# Reading an antibody interface, one mutation at a time

Our starting design was an antibody Fv that sat with loops from both chains against a largely hydrophobic face of its target, a carrier domain-containing protein from Planctomycetaceae.

Here is the target: MDSPILNRLTAFLRSVTGQQELTHTTDLLDSGLLDSLTMMDLLVFVESEFDLRLDFQDIRPELFKNPETIANLIVSRLASRNQSEAA

And here is the starting design: VH: QVQLVQSGAEVKKPGASVKVSCKASGYTYPYNLMNWMRQAPGQGLEWMGWIFTHNGSPTYADKFQGRVTFTLDTSISTAYMELSRLRSDDTAVYYCARFPGRKSLSSKLEIIWGQGTLVTVSS VL: DVVMTQSPLSLPVTLGQPASISCRSSQSLELFNGMTLFHWYLQKPGQSPQLLIYLVSNRASGVPDRFSGSGSGTDFTLKISRVEAEDVGVYYCMQLTYRPFTFGQGTKLEIK

Here is the predicted structure of the unmutated complex.
Amino acid sequence: MDSPILNRLTAFLRSVTGQQELTHTTDLLDSGLLDSLTMMDLLVFVESEFDLRLDFQDIRPELFKNPETIANLIVSRLASRNQSEAA
Amino acid sequence: QVQLVQSGAEVKKPGASVKVSCKASGYTYPYNLMNWMRQAPGQGLEWMGWIFTHNGSPTYADKFQGRVTFTLDTSISTAYMELSRLRSDDTAVYYCARFPGRKSLSSKLEIIWGQGTLVTVSS
Amino acid sequence: DVVMTQSPLSLPVTLGQPASISCRSSQSLELFNGMTLFHWYLQKPGQSPQLLIYLVSNRASGVPDRFSGSGSGTDFTLKISRVEAEDVGVYYCMQLTYRPFTFGQGTKLEIK
Repeated sequence: MDSPILNRLTAFLRSVTGQQELTHTTDLLDSGLLDSLTMMDLLVFVESEFDLRLDFQDIRPELFKNPETIANLIVSRLASRNQSEAA
Repeated sequence: QVQLVQSGAEVKKPGASVKVSCKASGYTYPYNLMNWMRQAPGQGLEWMGWIFTHNGSPTYADKFQGRVTFTLDTSISTAYMELSRLRSDDTAVYYCARFPGRKSLSSKLEIIWGQGTLVTVSS
Repeated sequence: DVVMTQSPLSLPVTLGQPASISCRSSQSLELFNGMTLFHWYLQKPGQSPQLLIYLVSNRASGVPDRFSGSGSGTDFTLKISRVEAEDVGVYYCMQLTYRPFTFGQGTKLEIK
């Protein structure tokens, strides 16, 4: 996936992790790049940048594996929000 | 040295509006939320919402939706909270605080609250 | 909304003795990787709240090692191994896992 959402998310992740070589498929969880503080930063970014509400009890580890999976989550939640508003 | 400095105390009549400012200094981390809380006399703390300092996107707690507005003036590093149609039970100390509170990209978490702004609503 | 329930609400303590404050949340505060967005604050008389413990157990800068935090899921504890006069104030727990962010009612610690 190469999208504006994925590009903005990847730029954010490079900034807060200090990993300028971070790619769309770089593992975030098993690598330790997404620790407690960085996870808090990410949640703030996603909810505020994309105007989304995340229900953390429904979020599974695989959704936060890499920038691409997080971007897919964002796209899916934006699509669901738009369909609800149209109904 | 991070710092949040709020505007001075205000006395208002019911039905009026109040606008509290919170000036931030010492922050280079762009992804903080500026949160607003209040504390009525002798009571606990209540979260009112936040504004994302990166893009000015506000989020309001349901209780305050429709009465509160958060804004930013990035040119002077200042956030504003405006509460309208004031009632006597809006009498409280209003606080700003940044979350997660990072000073810079490499810094540890450092949550600092403003000194508070007393708003008194009385006839 | 997540309800944060503190116990006790009033805590008179003799100088030099230990103190313990409990905070229970109405829902688990743990994220999928065990991370728990939960903080403790101290509000000293006439002051704004100050961060005491972040992410359950990490002492904030300048906080003495007589303060410790522990817990997981829904049950959290703040301990003071030896109470000193400057520890007087109201202690608040706060959760940030769910929106809205919510605080406990506060525990007023006093020297008896």

Nothing was measured at the bench; every structure and every change in binding was computed. Numbering runs sequentially along each chain, not by an antibody scheme.

Heavy-chain Y31, L33 and F52 covered the target helix bearing V44, F45 and S48, while heavy-chain H54 and N55 hydrogen-bonded to target E49. Heavy-chain R102 and L109 met target L37. Light-chain F32 nestled among target L29, M39, I59, R60, P61 and F64, and light-chain R99 formed a salt bridge with target E47. This was our first reference, meaning the best design so far, on which each new mutation was made.

## Step 1: Light-chain F32M

Bearing the light-chain F32M mutation, the binder was predicted to bind far less strongly. The phenylalanine had filled a mostly hydrophobic niche, and with methionine the binder could not be placed reliably. A flexible chain was presumably a poor substitute for a flat ring.

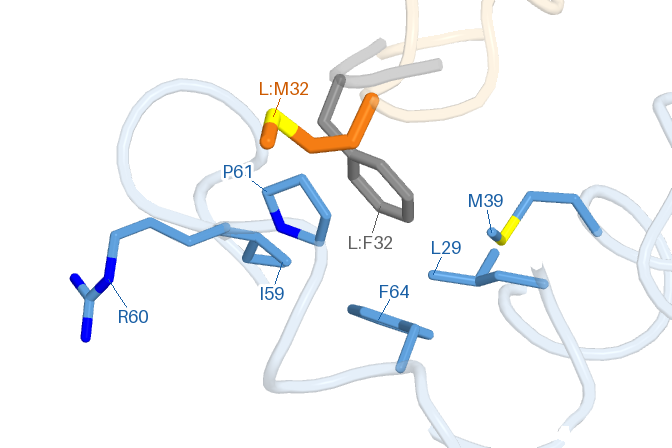
Light-chain F32M laid onto the earlier pose, with the old side chain gray, the new one orange, and target L29, M39, I59, R60, P61 and F64 blue. The close-ups each come from a single predicted structure, whose polar contacts are dashed; the text goes by what most predictions agree on, which may be fewer bonds.

## Step 2: Heavy-chain N55T

With heavy-chain N55T in place, the binder appeared in the prediction to underperform the reference. Asparagine had hydrogen-bonded to target E49. Threonine's shorter reach may have mattered, but there was no dependable structure to check.

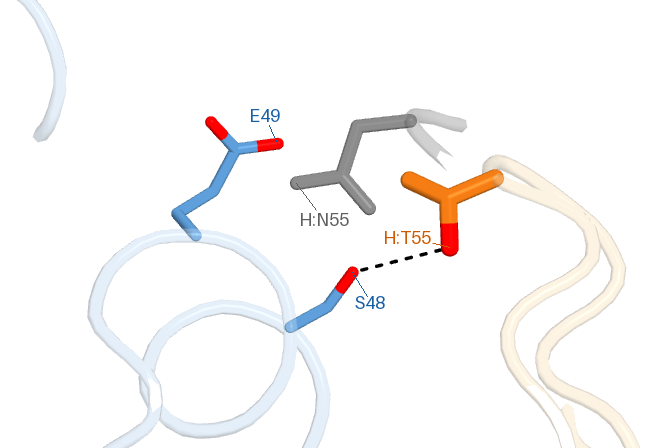
Heavy-chain N55T beside target S48 and E49.

## Step 3: Heavy-chain N55Y

The heavy-chain N55Y variant was computed to bind far worse, and its placement was again uncertain. With both a shorter and a bulkier hydroxyl side chain faring poorly, we can infer that a compact amide suited this spot near target E49.

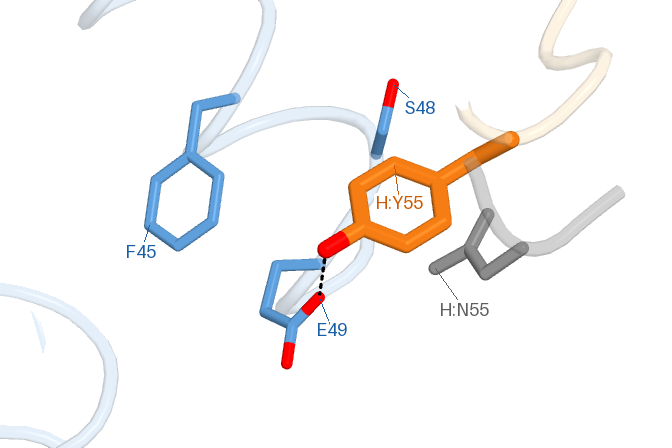
Heavy-chain N55Y with target F45, S48 and E49.

## Step 4: Light-chain Y98H

Y98H, within the light chain's binding region, favored predicted binding and entered the reference. Tyrosine had rested against target Q57, whereas histidine made no consistent contact at this stage. The contacts alone did not explain the gain.

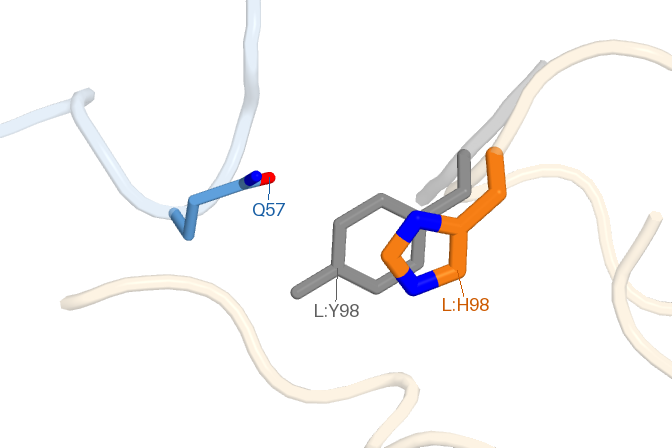
Light-chain Y98H near target Q57.

## Step 5: Light-chain F32L

The light-chain F32L variant was modelled as a much weaker binder than the reference. There, the ring had touched target M39, I59, R60, P61 and F64; with leucine, no convincing complex emerged. Like methionine, leucine is greasy, so hydrophobicity alone seemed insufficient.

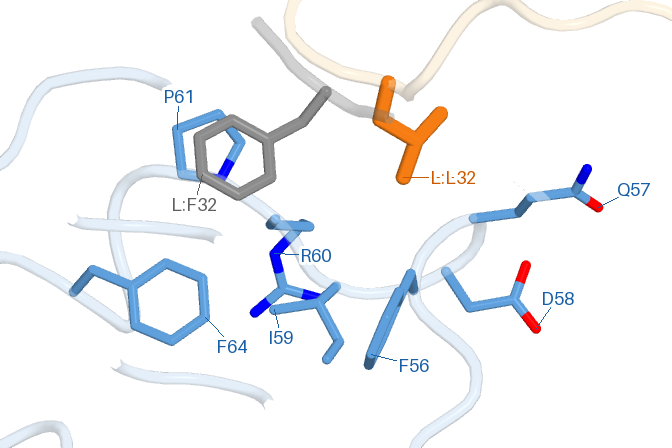
Light-chain F32L with the target stretch from F56 to P61, and F64.

## Step 6: Light-chain L31Y

Carrying light-chain L31Y, the binder was expected to hold the target far less tightly. Leucine had leaned on target F56, and the variant's position was unresolved. Perhaps the larger, more polar tyrosine did not fit.

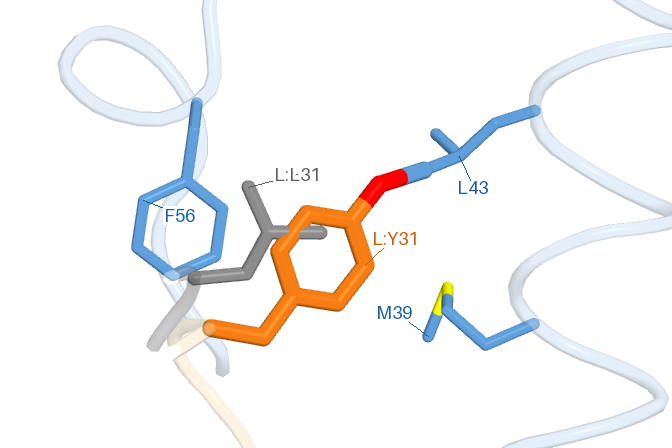
Light-chain L31Y with target M39, L43 and F56.

## Step 7: Light-chain T97Y

With light-chain T97Y in place, predicted binding fell far below the reference. Threonine had also touched target F56, and tyrosine again left no trustworthy arrangement. Crowding around that target ring would account for both results.

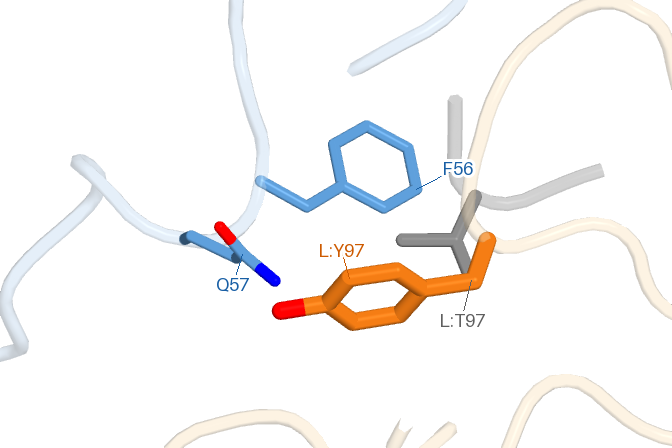
Light-chain T97Y beside target F56 and Q57.

## Step 8: Light-chain F32G

The light-chain F32G variant was predicted to bind far worse. Glycine removed the side chain that had lain against target M39 and the loop around P61, and the complex became uncertain. Together with methionine and leucine, this suggested a need for the ring's size and shape.

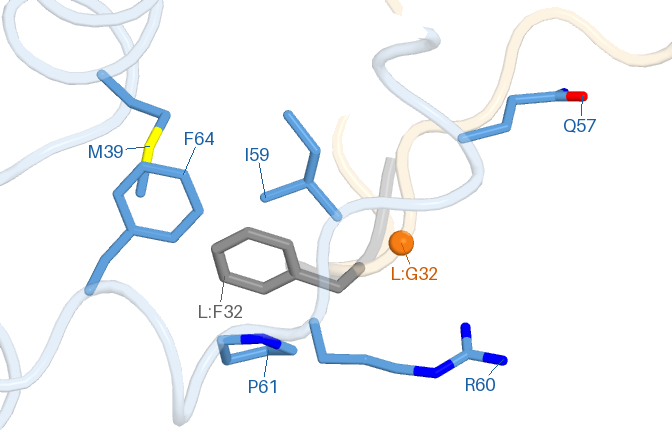
Light-chain F32G with target M39, Q57, I59, R60, P61 and F64.

## Step 9: Heavy-chain R102K

R102K, within the heavy chain's binding region, strongly disfavored computed binding. In the current reference, arginine formed a salt bridge with target D41. Lysine kept the charge but gave no reliable binding geometry, hinting that arginine's reach or forked, hydrogen-bonding tip mattered too.

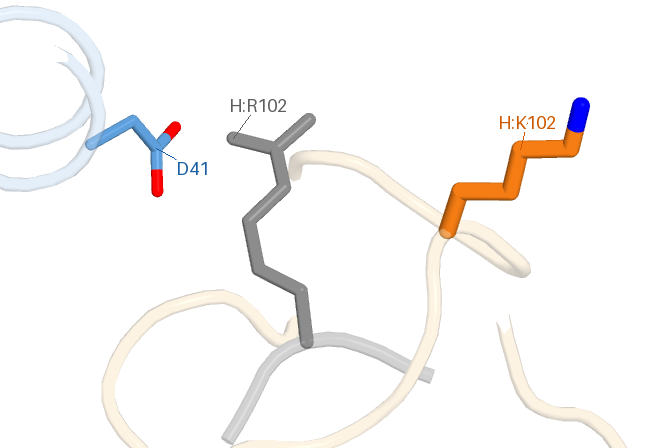
Heavy-chain R102K laid onto the earlier pose, beside target D41.

## Step 10: Heavy-chain Y31M

The heavy-chain Y31M variant was a weaker predicted binder than the reference. Tyrosine had spanned target F12, V16 and F45; methionine let go of F45, and the binder shifted. New contacts appeared, including heavy-chain W50 against target V44, but target D41 lost its bonds to heavy-chain Y29 and R102. The ring may have helped seat the binder.

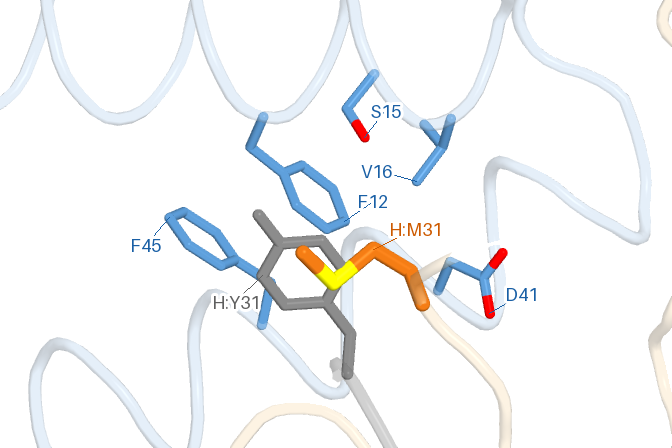
Heavy-chain Y31M with target F12, S15, V16, D41 and F45.

## Step 11: Heavy-chain L33T

Bearing heavy-chain L33T, the binder was predicted to bind more strongly, so this mutation joined light-chain Y98H in the reference. Both side chains touched target V44, but notice the surroundings. Heavy-chain W50 gained a hydrogen bond to target S48, and heavy-chain P100 and R102 settled against target D41 and L37, respectively. Meanwhile, heavy-chain N55 lost its bond to target E49, and heavy-chain L105 left target V16. The smaller threonine perhaps let neighboring loops fit better.

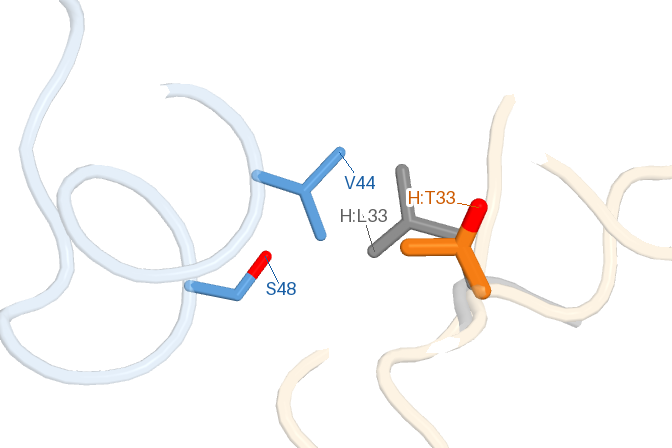
Heavy-chain L33T beside target V44 and S48.

## Step 12: Light-chain M35N

With light-chain M35N in place, the modelled binder underperformed the reference. Methionine had stretched along target L34, D35, S36 and M39. Asparagine hydrogen-bonded to the target backbone at L34 and S36, and to the S36 side chain, but gave up D35 and M39. Polar groups must shed water to form such bonds, which may be why they did not repay the lost packing.

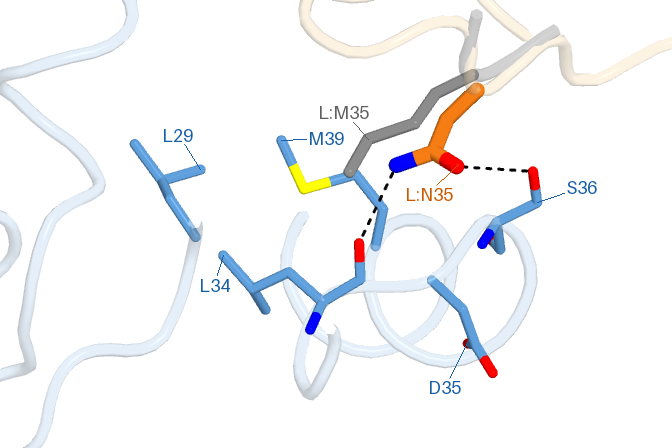
Light-chain M35N with target L29, L34, D35, S36 and M39.

## Step 13: Light-chain H98R

The light-chain H98R variant was computed to bind worse. By now histidine touched target F56, and arginine did too. Elsewhere, heavy-chain N55 switched from the target's S48 backbone to E49, heavy-chain P100 left target D41, and light-chain R99 traded target R53 for the L52 backbone. These exchanges offered no clear cause.

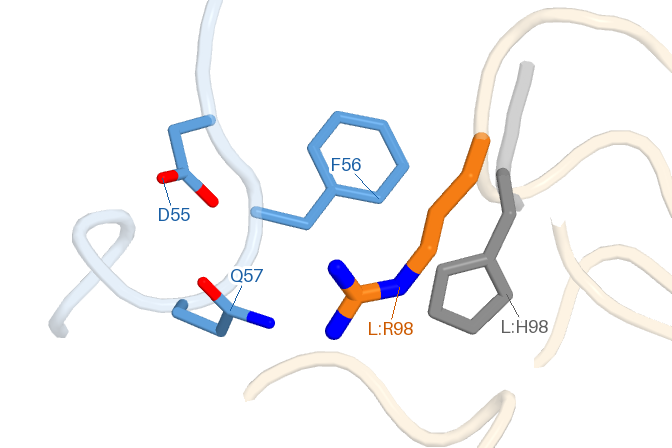
Light-chain H98R with target D55, F56 and Q57.

## Step 14: Heavy-chain Y31K

Y31K, in the heavy chain's first binding loop, disfavored predicted binding. Lysine kept target F12 but lost V16 and F45, and heavy-chain Y29 parted from target V16 and D41. As with methionine, a slender side chain seemed unable to cover this hydrophobic patch.

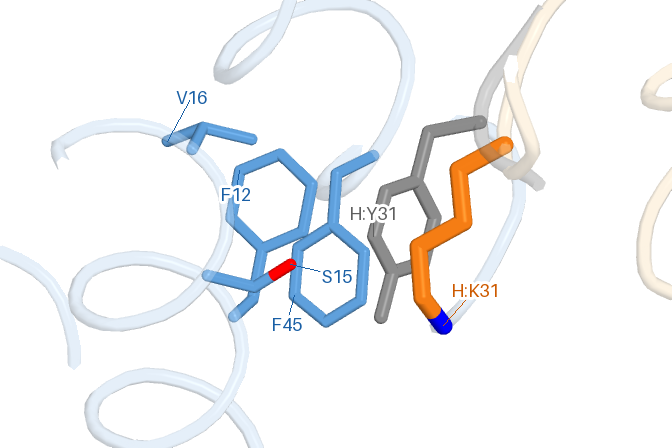
Heavy-chain Y31K with target F12, S15, V16 and F45.

## Step 15: Heavy-chain R102M

The heavy-chain R102M variant was modelled as a far weaker binder than the reference. Methionine kept target L37, added T38 and bonded to target D41 through its own backbone, but the salt bridge vanished. Heavy-chain Y29 and P100 also lost D41. Recalling lysine, we can infer that arginine supplied both charge and geometry.

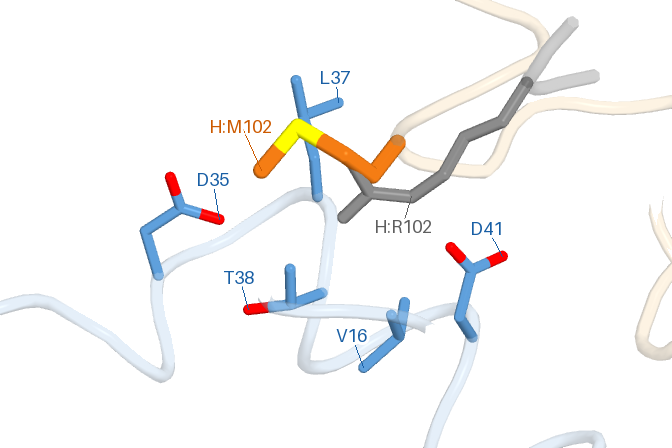
Heavy-chain R102M, the old binder laid onto the new pose, with target V16, D35, L37, T38 and D41.

## Step 16: Light-chain L96I

Bearing light-chain L96I, the binder was predicted to bind more strongly, and the mutation was kept. Either isomer only grazed target M40. Farther away, heavy-chain Y31 gained a hydrogen bond to target E49, and heavy-chain F52 exchanged target F45 for E47 and R53, while heavy-chain W50 lost its bond to target S48. The benefit was probably indirect, through a change in how the antibody sat.

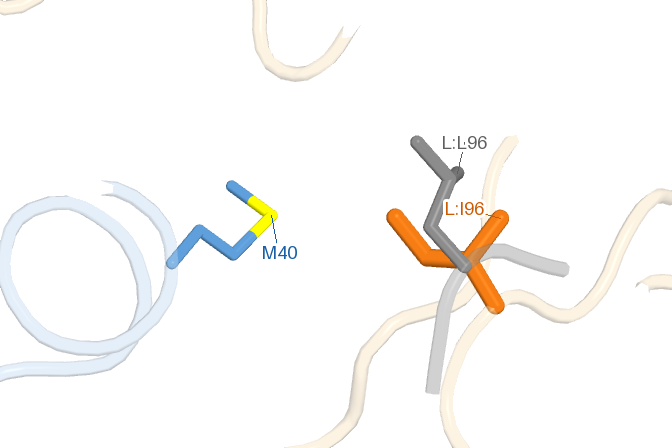
Light-chain L96I near target M40.

## What this target wants from a binder

The best design combined heavy-chain L33T with light-chain L96I/Y98H, and its predicted binding was far better than at the start, with a confidently modelled interface.

Here is its sequence: VH: QVQLVQSGAEVKKPGASVKVSCKASGYTYPYNTMNWMRQAPGQGLEWMGWIFTHNGSPTYADKFQGRVTFTLDTSISTAYMELSRLRSDDTAVYYCARFPGRKSLSSKLEIIWGQGTLVTVSS VL: DVVMTQSPLSLPVTLGQPASISCRSSQSLELFNGMTLFHWYLQKPGQSPQLLIYLVSNRASGVPDRFSGSGSGTDFTLKISRVEAEDVGVYYCMQITHRPFTFGQGTKLEIK

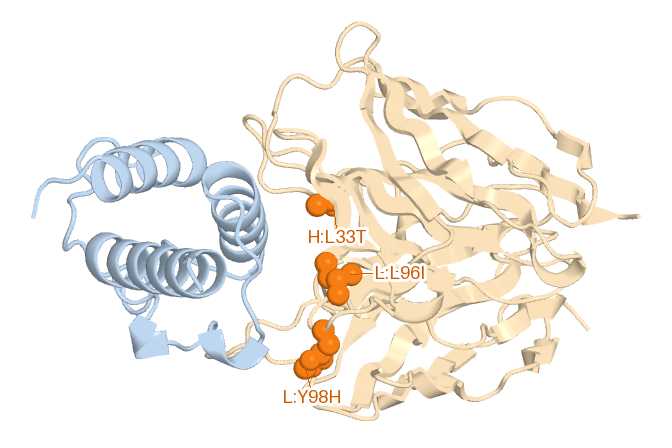
The whole final complex, target pale blue and binder pale orange, with heavy-chain L33T and light-chain L96I/Y98H as orange spheres.

So what should we take away? On the light chain, the predictions favored phenylalanine at 32 in the niche around target M39, P61 and F64, and methionine at 35 along the neighboring surface. Beside target F56, they preferred the modest bulk of light-chain L31 and T97, and histidine at light-chain 98.

On the heavy chain, they favored tyrosine at 31 across target F12 and F45, and a small amide at 55 near target S48 and E49. Arginine was preferred at heavy-chain 102, although its salt bridge was not among the final contacts. Heavy-chain F52 and H54 on the target helix, heavy-chain S57, P58 and T59 bonding to target R53, and light-chain R99 pairing with target E47 also carried the final interface, but were never varied.

The predicted gains came from modest changes at positions with little direct contact. What the predictions discouraged was replacing the aromatic anchors, putting tyrosine at light-chain 31 or 97, trading broad packing for hydrogen bonds, and treating side chains of like charge as interchangeable.